# Mutating a minibinder against a DUF4145 domain

The target was a DUF4145 domain-containing protein from Gammaproteobacteria.

Target sequence: MHQKLMSVLLNEDELGAVIRAHMALEQDVDRFVSLVATNSDYIQKMQIDFSNKLKLAVAFGLDEEIYKPLVSVTNIRNKFAHRADMQLSKSEVNNFYKSFTSEDQALIQEVISSNPDRPPGLGKKYSLLSIKEQFVVMVFYLAIRLWHEVEVELEYILEQVEESTE

Starting binder sequence: RRRRRRRRRRFFLGDDDDDEERLAIIIYHLAKFIVYYLKLKNGDDVDDDEETIERIEEEAREILKRVLKKRR

Here is the predicted structure of the unmutated complex.
């Protein structure tokens, strides 16, 4: 999952990156909901839009800390669908950054700053990244956070099955 | 959901260990992404061969160590 998303984010133009990033995040939200709901087929029958599906995921225990970032990416994707210029704006990316907790922001900055990279030093600080690079880093961070939420739920389910089959 | 929250709390009596594991996973994967991206920007060959992948993973583990040491 991470390698495929990584390739998409790095090799696509801004439109492709935004569209495919949101598709990947939505797929993992869908997977989270399917793992936590007793009868997840009934949720699929409701044909819930993504905004309400995300609220449902949080109601079922998805970490609230990633709710605002997931909303922000969705807003960015929706604006791309309605704009002729198809460019990420500085304000949209700054709003995306501010949607993360201060702890998330610090972690993103610490990982970027801890790279032993030399010349040209590009990417040494978050603020020195281009607008697209900032977006890509944050989406990948969010994808890791969301993927971990899914893995935790999968581990719970597998533990329950293993205990039942003793 | 109520059932799962109760089990997670009881299961995670040592919250610090779970937070450290979660943090390490997040840092490692983000570090791999950053290393890979910088190699692409520098014009380095980032083919899928085993040697290149191992080098990226080793660099990512070094970043992980630095971040964890700094946060201690």

All structures and binding effects described here came from computational prediction, not from experiment.

## Phe12→Gln + Arg22→Asn

Phe12, in the binder's first helix, made no stable target contact. Arg22, in the second, lay against the target's His148, near the like-charged Arg145. Together the mutations left predicted binding essentially unchanged and were dropped. Asn22 hydrogen-bonded to His148 and removed the charge repulsion, but the pose shifted and binder Ile63 lost target Pro116, so gains and losses may have cancelled.

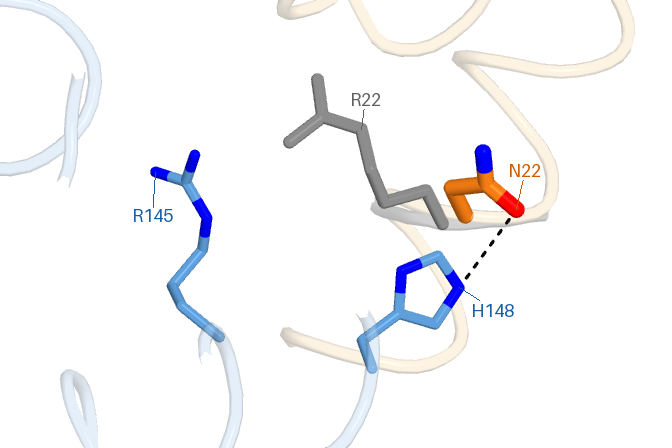
Arg22→Asn beside target Arg145 and His148, with the old side chain gray, the new one orange and target residues blue. The close-ups each come from a single predicted structure, whose polar contacts are dashed; the text follows the consensus of the predictions, so the two can differ.

## Arg5→Tyr

Arg5, in the first helix, had no lasting contact with the target. With tyrosine there, predicted affinity rose, and this became the working design. Tyr5 made no lasting contact either, so the benefit was presumably indirect. The pose shifted, bringing binder His29, Leu30 and Arg66 against target Trp147, Ile144 and Ser114, respectively.

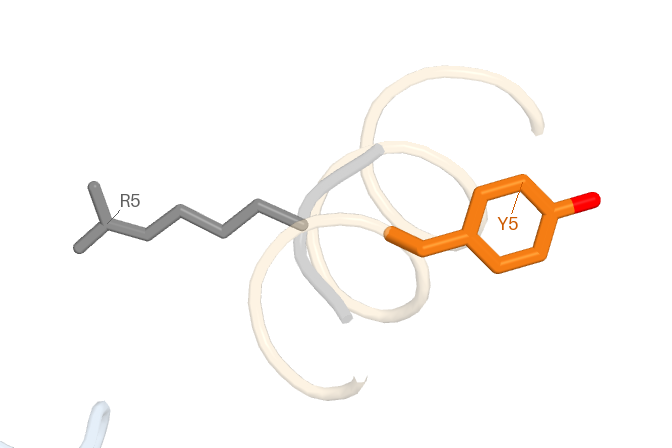
Arg5→Tyr, with the old binder superposed on the new pose and no target residue near enough to draw.

## Asp16→Glu + Leu38→Gln

Both sites lay in the second helix, Asp16 free of the target and Leu38 against its loop residues Asn115, Arg118 and Leu122. The pair produced a gain in modelled binding and was carried forward. Gln38 touched Asp117 and hydrogen-bonded to the Pro119 backbone, binder Ile34 and Tyr37 picked up Leu122, and Glu16 stayed free. An amide plausibly suits a loop with exposed backbone, although neither mutation was tried alone.

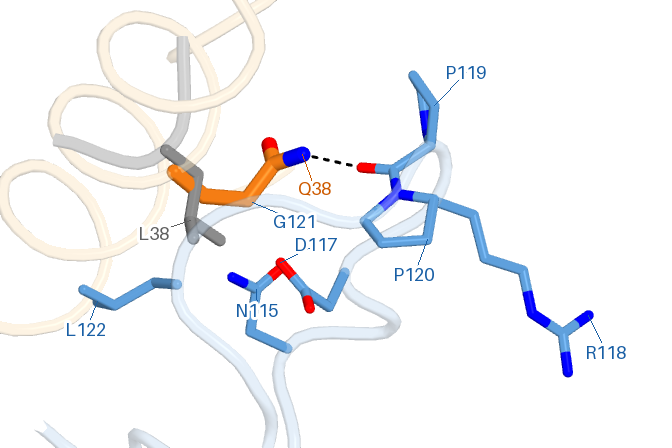
Leu38→Gln beside the target loop, including Asn115, Asp117, Pro119 and Leu122.

## Tyr37→Met

Tyr37, in the second helix, touched the target's Leu10, Leu122, Glu133, Val136 and Val137. The methionine variant was predicted to engage the target about as strongly as the working design, which stayed in place. Met37 gave up Leu122 and Val136, while a shift in pose brought binder Phe33 onto target Leu9. A flexible hydrophobic chain apparently could stand in for the ring.

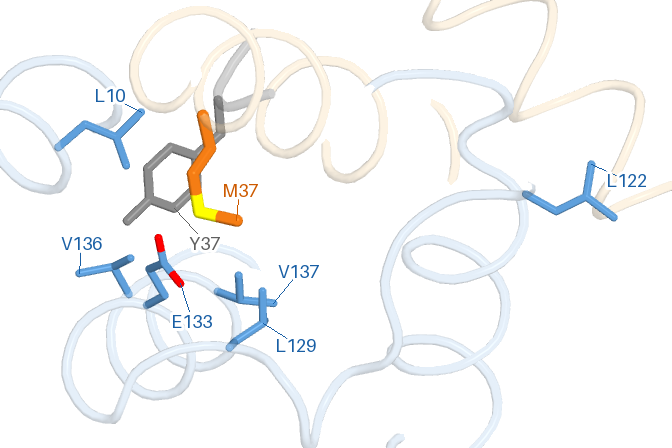
Tyr37→Met among target Leu10, Leu122, Glu133, Val136 and Val137.

## Arg2→Ser

Near the binder's N-terminus, Arg2 hydrogen-bonded to the backbone of target Leu35 and rested against Tyr156. Serine left computed binding about the same and was not kept. Ser2 lost both interactions, suggesting that they contributed little.

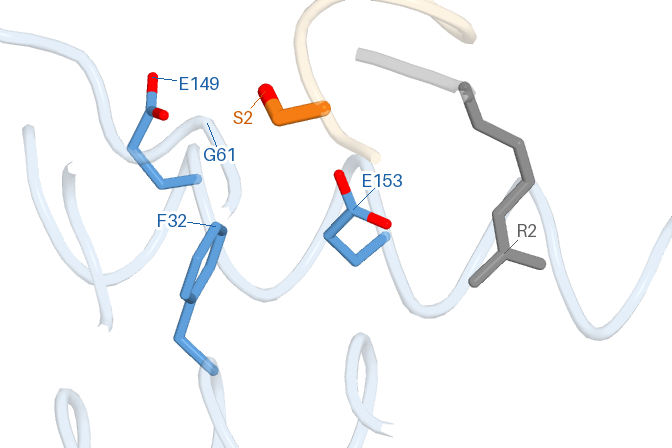
Arg2→Ser with target Phe32, Gly61, Glu149 and Glu153, the old binder superposed on the new pose.

## Arg3→Lys

Neighbouring Arg3 had no consistent partner on the target. With lysine in its place, predicted affinity held, and the working design stood. Lys3 kept the positive charge and likewise found no partner.

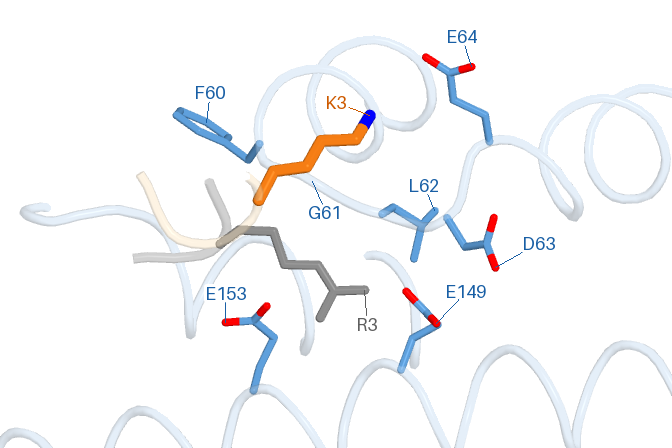
Arg3→Lys near target Asp63, Glu64, Glu149 and Glu153.

## Lys41→Arg

Late in the second helix, Lys41 lay along the target's Gly121 and Leu122 and formed a salt bridge with Glu133. Arginine produced a loss in predicted binding and was rejected. Arg41 retained only Gly121, and binder Gln38 lost its hydrogen bond to target Pro119. The charge was conserved, so the broader guanidinium group probably fitted poorly where lysine had reached Glu133.

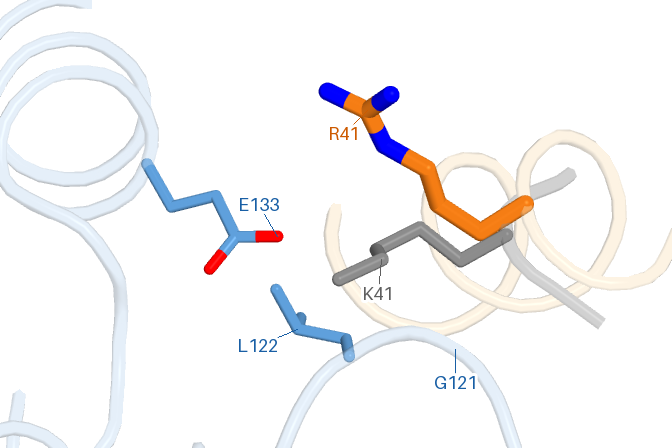
Lys41→Arg with target Gly121, Leu122 and Glu133.

## Ile27→Met

Ile27, in the second helix, sat against the target's Leu107. In the model, the methionine variant bound less strongly than the working design and was set aside. Met27 kept Leu107 and also reached Val111, but binder Leu23, Leu30 and Tyr37 lost target Leu107, Ile144 and Val136, respectively. The longer chain may have gained its reach at the expense of packing along the helix.

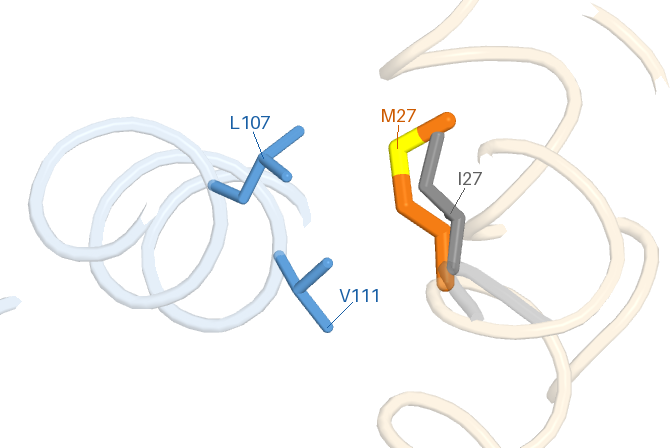
Ile27→Met against target Leu107 and Val111.

## Arg7→Lys

Arg7, in the first helix, made no persistent target contact in the working design. Lysine made no real difference to predicted binding and was not adopted. Lys7 also stayed clear of the target, consistent with a conservative swap outside the interface.

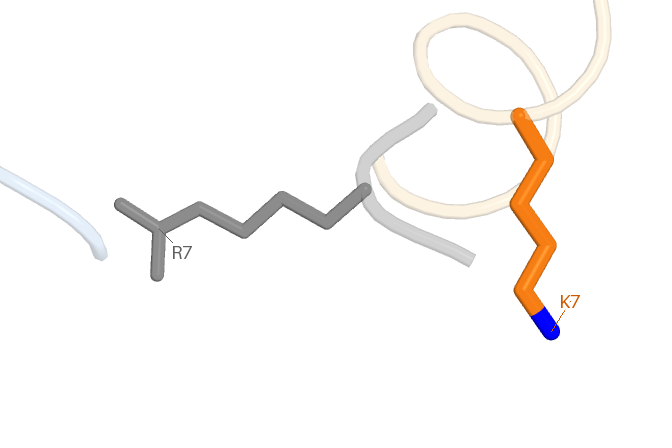
Arg7→Lys, with the old binder superposed on the new pose and no target residue within drawing range.

## Arg3→Leu

This variant replaced the unpartnered Arg3 with a hydrophobic residue. Computed affinity stayed level, and arginine was retained. Leu3 only grazed target Tyr156. With arginine, lysine and leucine performing alike, charge here seemed unimportant.

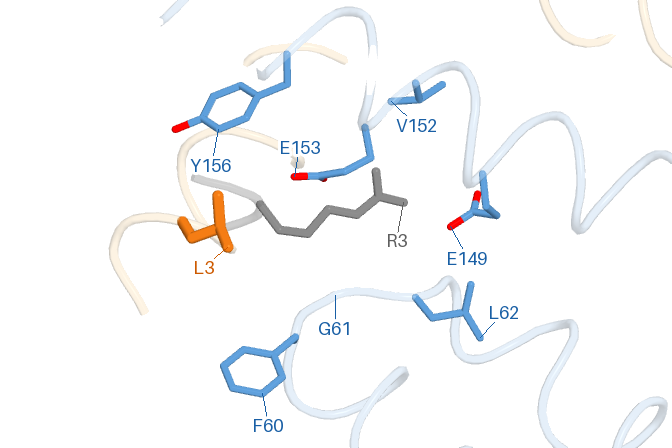
Arg3→Leu near target Val152, Glu153 and Tyr156.

## Ile34→Thr

Ile34, in the second helix, nestled among the target's Ile112, Asn115, Leu122 and Val137. Threonine caused a large loss in predicted binding and was discarded. Thr34 hydrogen-bonded to Asn115 and kept Leu122, but lost Ile112 and Val137. The polar bond evidently could not make up for leaving a largely hydrophobic pocket underfilled.

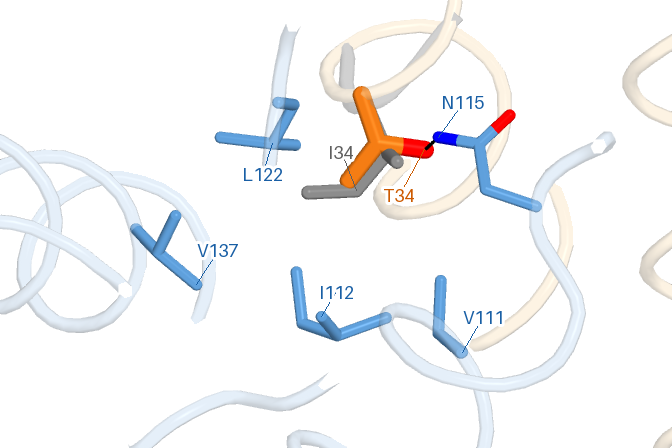
Ile34→Thr among target Ile112, Asn115, Leu122 and Val137.

## Ile63→Tyr

From the binder's third helix, Ile63 contacted target Val111, Ser114 and Asn115. The tyrosine variant was predicted to bind far less strongly than the working design and went no further. Tyr63 kept those contacts and added backbone hydrogen bonds to Val111 and Asn115. However, binder His29 lost target Trp147, and Leu30 lost Ile108 and Tyr141, suggesting that the bulky ring unseated the second helix.

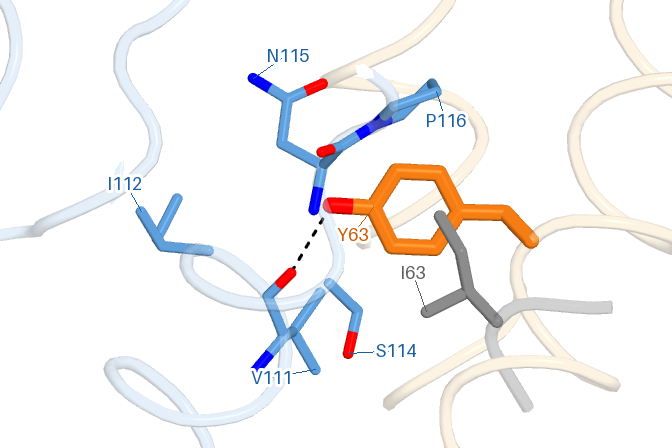
Ile63→Tyr beside target Val111, Ser114 and Asn115.

## Ile26→Asn + Ile34→Pro

In the second helix, Ile26 touched target Tyr141, Ile144 and Arg145, while Ile34 filled the pocket by Ile112 and Val137. The combination sharply weakened predicted binding and was abandoned. The model could not place the binder reliably, so no new contacts could be read. Asparagine removes hydrophobic surface and proline tends to disrupt helices, and either could have been responsible.

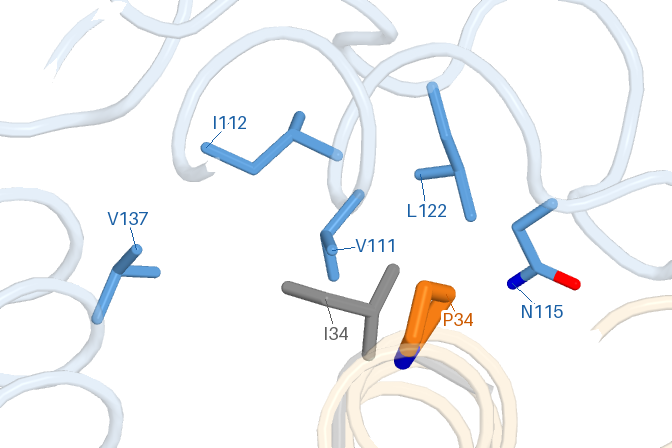
Ile34→Pro with target Val111, Ile112, Asn115, Leu122 and Val137.

## Leu30→Ile

Midway along the second helix, Leu30 met the target's Ile108, Val111, Tyr141 and Ile144. With isoleucine there, modelled affinity fell, so leucine stayed. Ile30 lost Ile108 while keeping the others. Branching closer to the backbone probably cost it the reach this pocket needed.

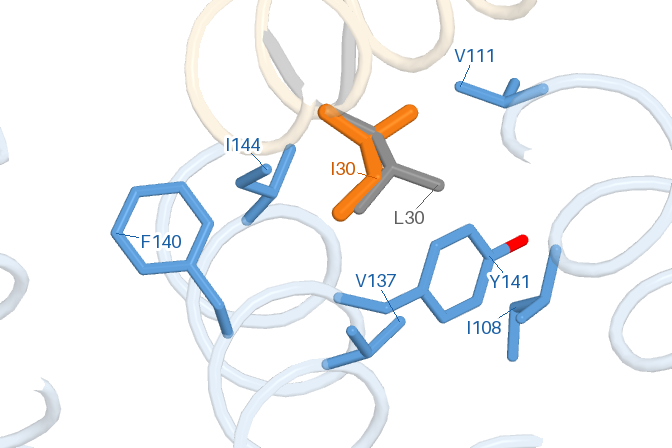
Leu30→Ile among target Ile108, Val111, Tyr141 and Ile144.

## Asn42→Phe + Val67→Trp

Asn42, at the end of the second helix, touched target Pro119 and Pro120, and Val67, in the third, touched Glu110 and Val111. The aromatic pair brought a steep loss in predicted binding and was not retained. Phe42 kept only Pro119, and Trp67 traded Val111 for Leu107. The pose shifted, pulling binder Ile25 and His29 off target Trp147 and Leu30 off Ile108. Excess bulk was a likely cause, though it could not be assigned to either site.

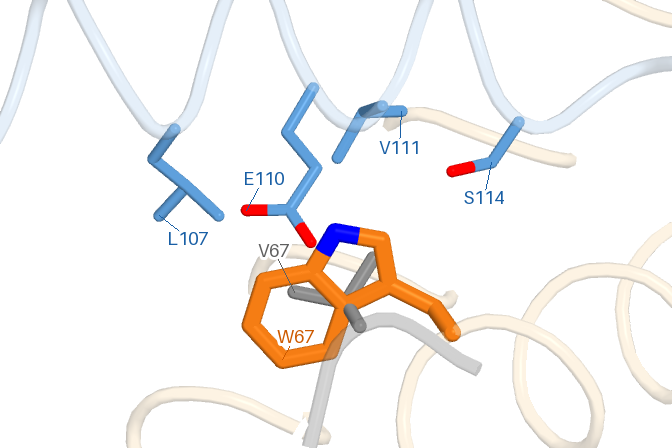
Val67→Trp with target Leu107, Glu110, Val111 and Ser114.

## Arg6→Asp

Arg6, in the first helix, only brushed target Val152 and Glu153. The aspartate variant was computed to bind about as well as the working design, which remained unchanged. Asp6 made no stable contact, and this peripheral site seemed indifferent to the charge reversal.

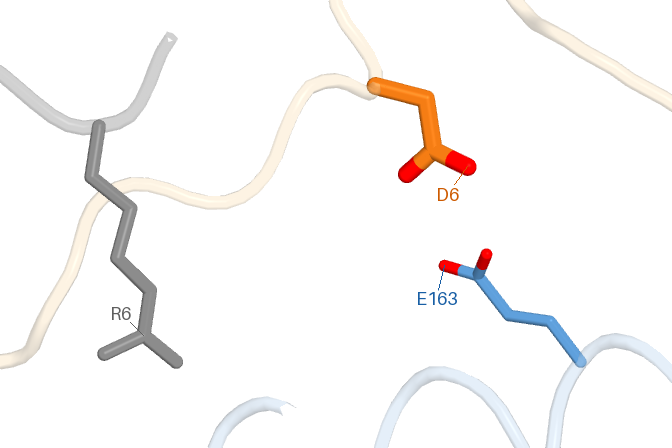
Arg6→Asp with target Glu163, the old binder superposed on the new pose.

## The final design and what the target favors

The best design carried Arg5→Tyr + Asp16→Glu + Leu38→Gln. It was predicted to bind far better than the starting binder, with a confidently modelled interface.

Final binder sequence: RRRRYRRRRRFFLGDEDDDEERLAIIIYHLAKFIVYYQKLKNGDDVDDDEETIERIEEEAREILKRVLKKRR

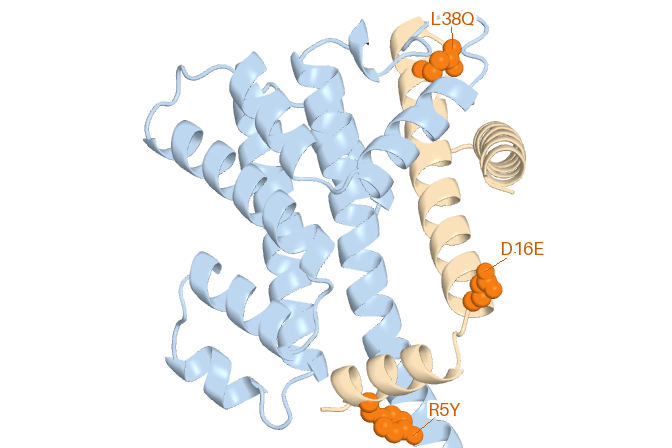
The final complex, with the target pale blue, the binder pale orange and the mutated side chains as orange spheres.

The predictions favored a closely fitted hydrophobic face on the binder's second helix: isoleucine at 27 against target Leu107, leucine at 30 reaching Ile108, and isoleucine at 34 by Ile112 and Val137. Binder Ile26 and Phe33 extended this face but were never mutated alone, while position 37 accepted tyrosine or methionine. On the third helix, compact Ile63 and Val67 covered target Val111, though the evidence for Val67 came from a double mutation.

At the polar rim, the models preferred binder Lys41, paired with target Glu133, and supported Gln38 against the Pro119 backbone, with the caveat that it arrived alongside Glu16. The arginine-rich N-terminal stretch tolerated varied substitutions, and Tyr5 appeared to help indirectly.

The predictions argued against polar residues or proline in the hydrophobic face, large aromatics where the third helix met the target, and even conservative swaps at 27, 30 and 41. New hydrogen bonds did not rescue variants that loosened the central packing.